# A minibinder on the surface of a DnaA C-terminal domain

The binder covers a surface of helices and loops, where nonpolar side chains lie among lysines and arginines. The target is the chromosomal replication initiator DnaA C-terminal domain-containing protein from a Desulfobacteraceae bacterium.

Target sequence: MERRYQLEAMGYDFNTIVERISRIFKIAVKYILSPGKQPERVTARSVLAYWAVRELGISGTNIGKRLRISQSAVSRAVQRGEQLVSEHRLFLYDTRNA

Starting binder, 83 residues: SEEARRRERVLGEVRRVTSNADAFARTPGPLERARALLSELLAVGDERFRGAGDSDDVRRDETRIAKAFAALLLLVRRLEASQ

This is the structural model for those sequences.
């Protein structure tokens, strides 16, 4: 069963991911989406890029446009996000509470 | 440089604290000290990337600092929940 189709059927999209990350890290959505190298922004955008690309199948080009970063920066963010999600066991949606 | 020495000292302390989170949580005033360390880490990041370009060294430090931030922030939230 393809996870991205399951997530799409449940109504997950780029905006729900951003809102989830905003709650996890207590960072305003507007701040996450704007450029900058502050640690909280880099961390939040890394998890965002990972979930958007790998879970929802959004293209790296699309994510680069949305986050105003290069495709190479998106690739690095995806790798970083994968490590963060794995190491800290972050979940895209809160199945334990639903 | 002094900036680099401070950065490595702060990153080392974050690693030590987050790798030993249970022991750290049993020390006096863990939440206050974790929050102070988090403030130090944010300052290290702001200093490191002010006016920085896009070099391999910058990218490496970006990743190191982001990982340290995630680990420490999640520890702070765990400590907050245990009050």
């Amino acid at each position: 069963m393809e996870r991205r189709y399951q997530l799409e059927a449940m109504g997950y999209d780029f905006n729900t991911i951003v809102e989830r990350i905003s709650r996890i890290f207590k960072i305003a959505v507007k701040y996450i989406l704007s450029p900058g190298k502050q640690p909280e922004r880099v961390t939040a955008r890394s998890v965002l890029a990972y979930w958007a690309v790998r879970e929802l199948g959004i293209s790296g080009t699309n994510i680069g446009k949305r986050l105003r970063i290069s495709q190479s920066a998106v690739s690095r963010a995806v790798q970083r996000g994968e490590q963060l999600v794995s190491e800290h066991r972050l979940f895209l949606y809160d199945t334990r509470n639903a | 440089s002094e900036e680099a020495r401070r950065r490595e000292r702060v990153l080392g302390e974050v690693r030590r604290v987050t790798s030993n989170a249970d022991a750290f949580a049993r020390t006096p005033g863990p939440l206050e000290r974790a929050r102070a360390l988090l403030s130090e880490l944010l300052a290290v990041g702001d200093e490191r990337f002010r006016g920085a370009g896009d070099s391999d060294d910058v990218r490496r430090d970006e990743t190191r600092i982001a990982k340290a931030f995630a680990a420490l922030l999640l520890l702070v939230r765990r400590l907050e929940a245990s009050q």

All structures and binding effects here are a model's predictions, presumably reasonable but not measured. Each variant carries one binder mutation and is compared with the current lead, initially the starting design.

## The Lys26, Arg80 and Lys37 contacts

R77E reverses a charge on binder helix 4, where Arg77 hydrogen-bonds to the backbone of target Ile24 and lies against Lys26 despite their like charges. The binder bearing R77E is predicted to stick far worse than the current lead. No reliable pose emerges. Glutamate might seem a natural partner for lysine, but arginine's reach and hydrogen-bond donors may matter more.

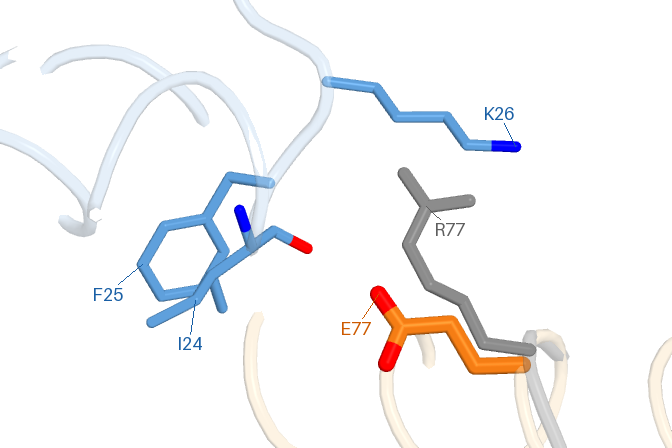
R77E laid onto the earlier pose near Ile24, Phe25 and Lys26, with the old side chain gray, the new one orange and target residues blue. In every panel, a dashed line is a polar contact in that particular model; the text counts only contacts that most of the models share.

E62D shortens Glu62, also on helix 4, which packs against target Val42 and forms a salt bridge with Arg80. Given E62D, the variant is expected to fall far short of the current lead. Its placement is uncertain. Since the charge is unchanged, side-chain length or shape probably matters.

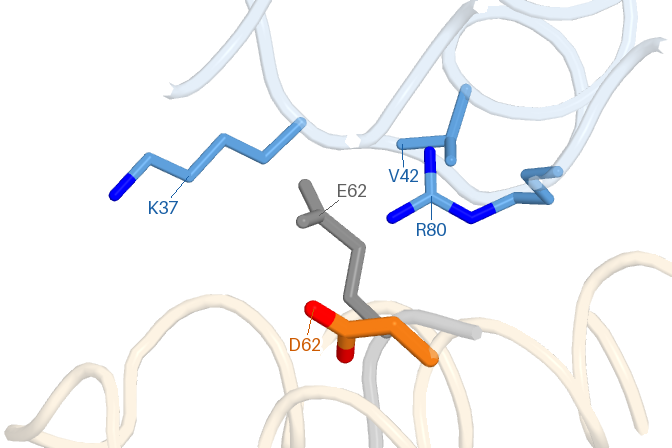
E62D with target Lys37, Val42 and Arg80.

F49Q replaces a helix 3 phenylalanine that rests on target Lys37. Put simply, the prediction is a much looser hold on the target. The model finds no convincing arrangement, perhaps because glutamine covers lysine's hydrocarbon stem less well than an aromatic ring does.

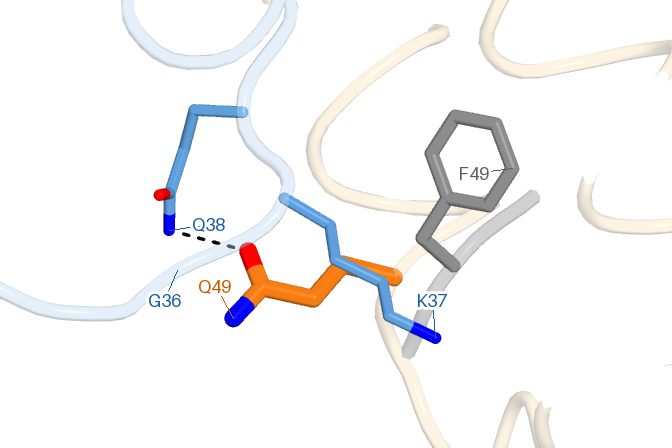
F49Q with target Gly36, Lys37 and Gln38.

## Helix 4 and the loop before it

A66Y enlarges Ala66, which sits against target Val42 in helix 4 and shares a backbone hydrogen bond with Thr43. Relative to the current lead, A66Y makes a far poorer predicted binder. No dependable complex results, suggesting that the helix lies too close to the target here to admit a ring.

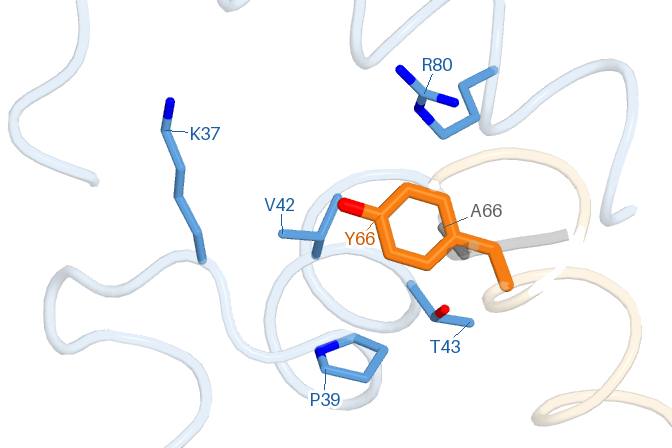
A66Y with target Pro39, Val42, Thr43 and Arg80.

A66Q puts a flexible polar side chain at the same contact with Val42 and Thr43. This binder is modelled as sticking far worse than the current lead. Its pose is also unresolved. Two chemically different replacements now point to size as the likely limit.

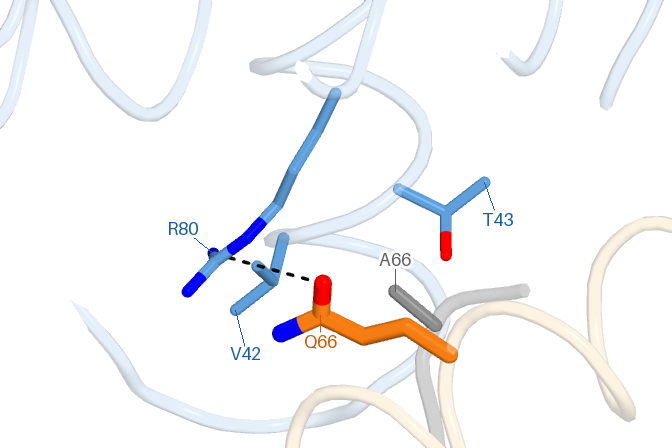
A66Q with target Val42, Thr43 and Arg80.

D54P alters the binder loop, where Asp54 forms a salt bridge with target Arg76. The variant is expected to trail the current lead by a wide margin. It has no trustworthy pose. Proline both removes the charge and restricts the backbone, and either could be responsible.

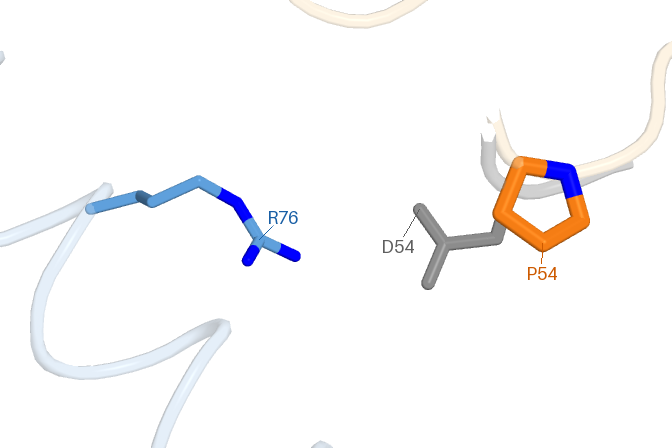
D54P with target Arg76.

L73R introduces a charge where Leu73, on helix 4, packs against target Phe25. In the prediction, L73R greatly weakens attachment. The binder cannot be placed with confidence, plausibly because a snug nonpolar contact accommodates a long, charged side chain poorly.

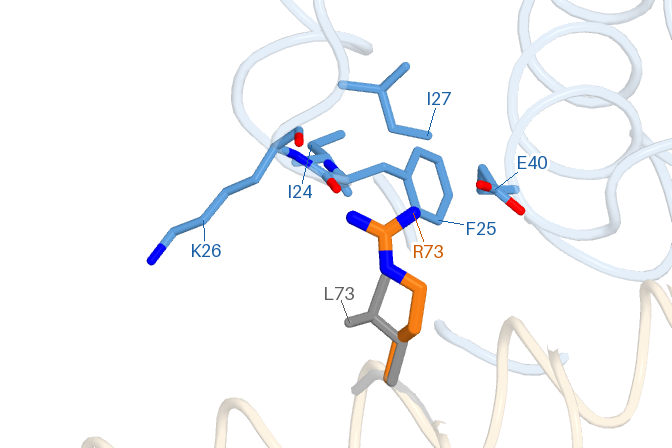
L73R laid onto the earlier pose near target Phe25, Ile27 and Glu40.

## Helix 3 beside target Pro39

L41S shrinks Leu41, which only grazes target Pro39. Relative to the current lead, the result is a roughly equivalent predicted binder, and it is not retained. Serine also grazes Pro39, while binder Leu42 shifts from Pro39 to Glu40. Binder Phe69 loses contact with Thr43, and Arg77 loses its hydrogen bond to Ile24. Position 41 appears peripheral, and that bond alone evidently does not explain the sensitivity of Arg77.

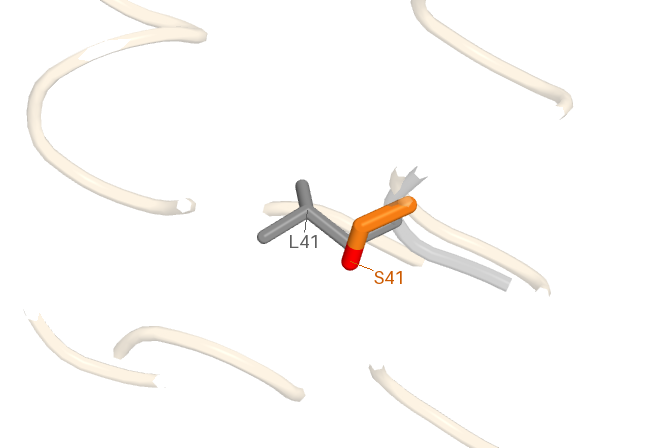
L41S, with no target residue close enough to be drawn.

L42E places an acid where Leu42 packs against target Pro39. The binder bearing it is predicted to stick about as well as the current lead, which stays in place. Glu42 sits near the like-charged target Glu40, and the same Phe69 and Arg77 contacts disappear. The contacts do not explain this tolerance, though solvent at the rim could soften the repulsion.

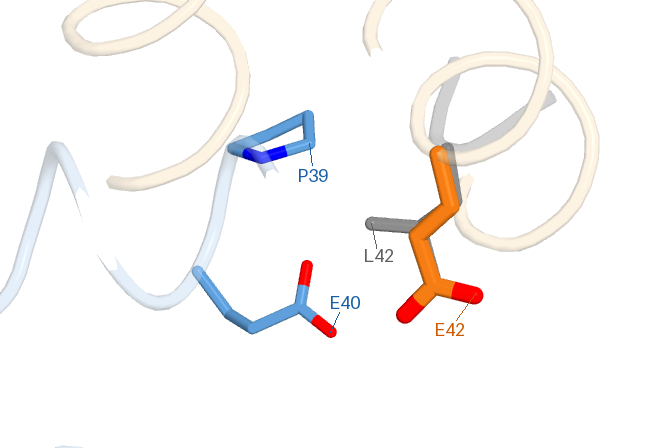
L42E with target Pro39 and Glu40.

## Along the face of helix 4

E62A trims away the side chain that meets target Val42 and Arg80. The variant is expected to bind far less well than the current lead. No clear pose is found. Like aspartate, alanine may be too short to stand in for glutamate.

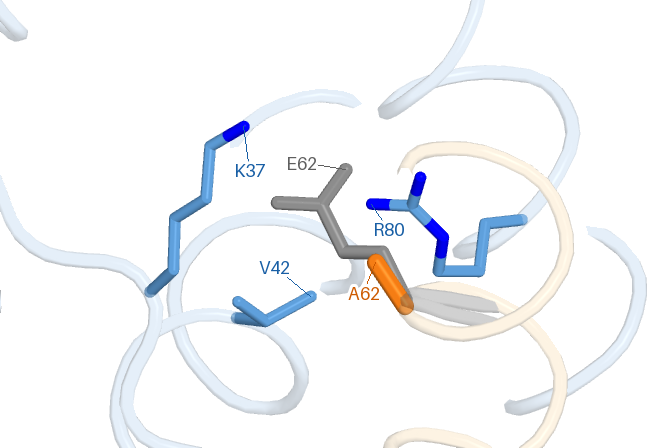
E62A laid onto the earlier pose near target Lys37, Val42 and Arg80.

A70Y adds a ring at Ala70, which lightly brushes target Thr43, Leu84 and His88. Put simply, predicted binding becomes much weaker. The complex is poorly defined, so the space around this alanine is probably too small for tyrosine.

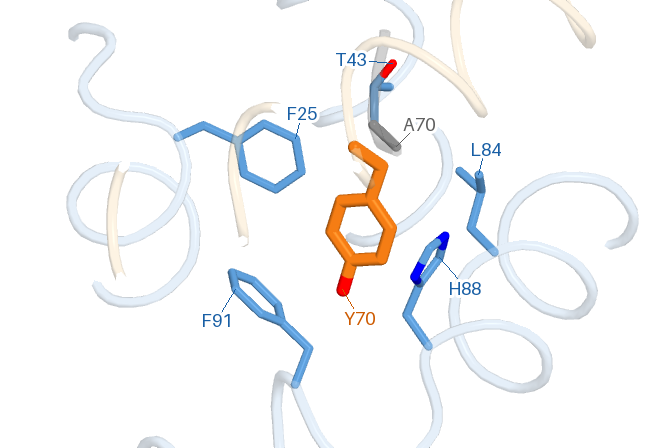
A70Y with target Phe25, Thr43, Leu84 and His88.

R77W substitutes an aromatic side chain for the arginine that reaches the target's Ile24 backbone and Lys26. Against the current lead, this is a far poorer binder in the model, without a settled pose. Neither an acid nor a ring replaces arginine, suggesting a need for its combination of length, flexibility and hydrogen-bond donors.

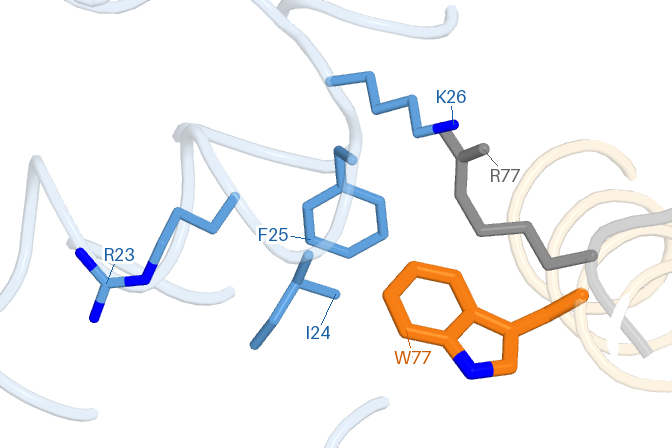
R77W laid onto the earlier pose near target Arg23, Ile24, Phe25 and Lys26.

## Around target Arg80

T63D adds a charge at Thr63, a helix 4 residue that hydrogen-bonds to target Arg80. The binder bearing T63D is predicted to stick far better and becomes the current lead. Asp63 forms a salt bridge with Arg80. The likely benefit is charge complementarity from a side chain of similar size.

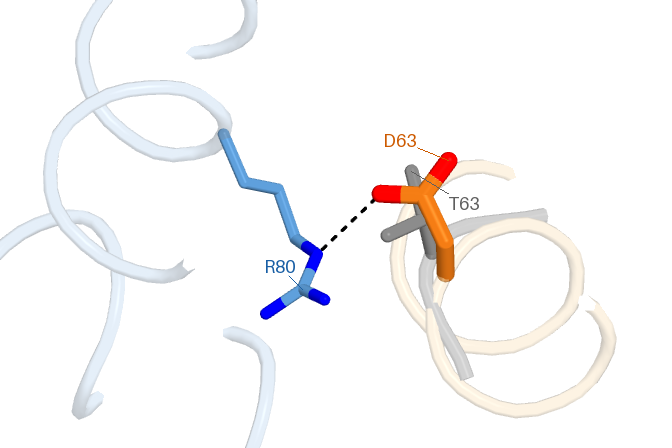
T63D with target Arg80.

E62L makes Glu62 nonpolar, in a lead where it packs against target Val42 but no longer bridges to Arg80. Given E62L, binding is expected to fall far below that of the current lead. No credible pose remains, although leucine might seem suited to valine. The salt bridge alone therefore cannot explain this position, which may need glutamate's length and polarity together.

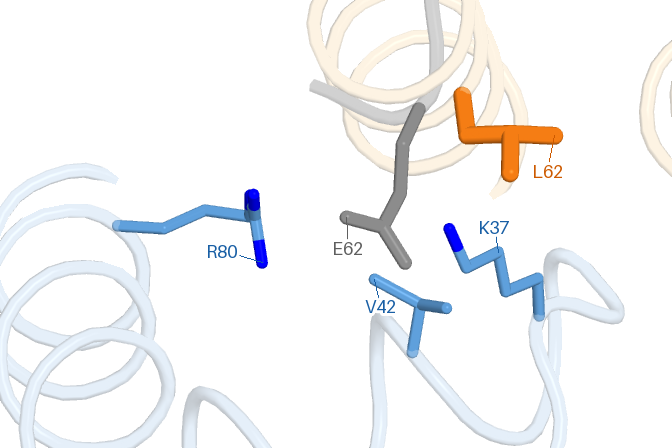
E62L with target Lys37, Val42 and Arg80.

## The Pro39 patch and the Lys26 edge

I65L moves the side-chain branch of Ile65, which packs against target Pro39 from helix 4. The mutation is predicted to make the binder stick much more tightly, and it joins T63D in the current lead. Leu65 still meets Pro39, while binder Leu42 no longer does. The contacts alone do not explain the gain; leucine may fit the proline ring better, and it generally favors helices more than isoleucine does.

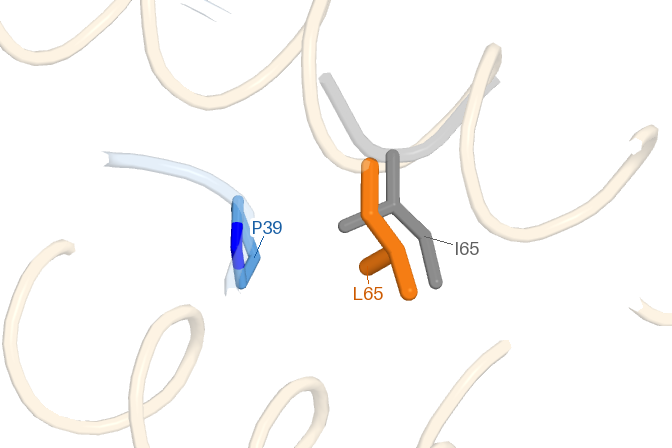
I65L with target Pro39.

E80F replaces the binder's Glu80, which forms a salt bridge from helix 4 to target Lys26. Relative to the current lead, E80F makes a poorer predicted binder. Phe80 finds no lasting contact, binder Leu74 loses Phe25, and Arg77 loses a hydrogen bond to the Arg23 backbone. The salt bridge probably helps hold this end of the helix down.

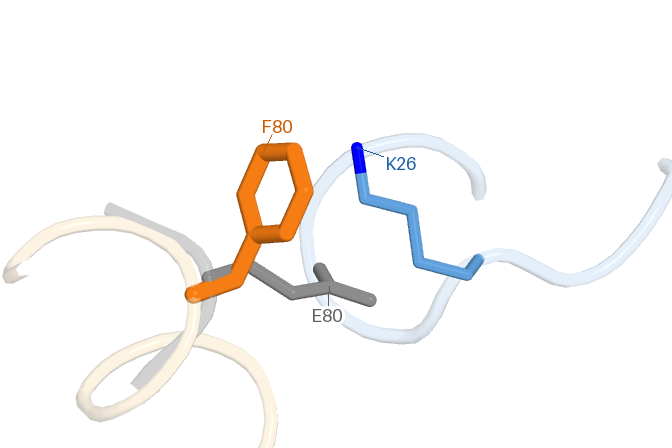
E80F with target Lys26.

F69W enlarges Phe69, a helix 4 residue that packs against target Phe25, Ile27, Pro39, Glu40 and Thr43. This binder is modelled as sticking about as well as the current lead, so phenylalanine stays. Tryptophan touches the same residues, suggesting that the site has room for a larger ring but gains little from it.

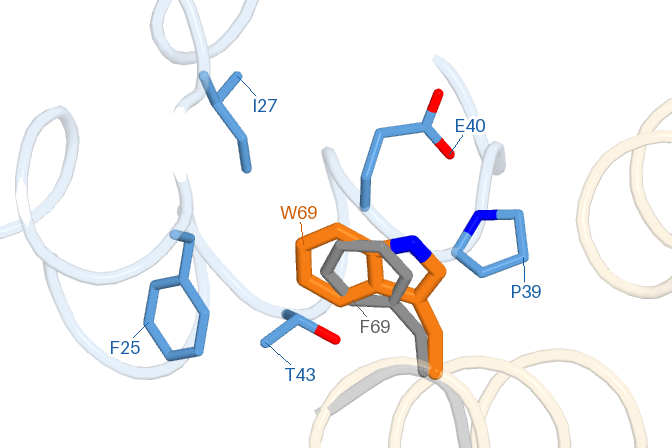
F69W with target Phe25, Ile27, Pro39, Glu40 and Thr43.

## What the target surface favors

The best design carries T63D and I65L. Its interface is confidently modelled, and its predicted binding is far better than that of the starting design.

Final binder: SEEARRRERVLGEVRRVTSNADAFARTPGPLERARALLSELLAVGDERFRGAGDSDDVRRDEDRLAKAFAALLLLVRRLEASQ

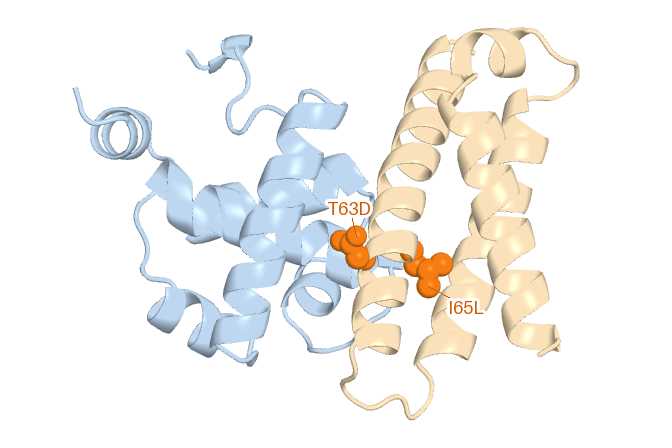
The final complex, with the target pale blue, the binder pale orange and side chains that differ from the start as orange spheres.

The predictions favor an interface carried by binder helix 4, with leucine at 65 against target Pro39, an aromatic ring at 69 and leucine at 73 against Phe25. Helix 3 supports it with Phe49 on target Lys37, while binder positions 41 and 42 tolerate the polar replacements tried.

Around this core, the predictions favor acids facing the target's basic residues: Asp63 at Arg80 and Glu80 at Lys26. They also favor keeping binder Glu62 and Arg77, whose roles seem to go beyond charge pairing, and Asp54 over proline, although its salt bridge is absent from the final model. They argue against bulk at Ala66 or Ala70, arginine at 73, and trading Arg77 for an acid merely because a target lysine lies nearby.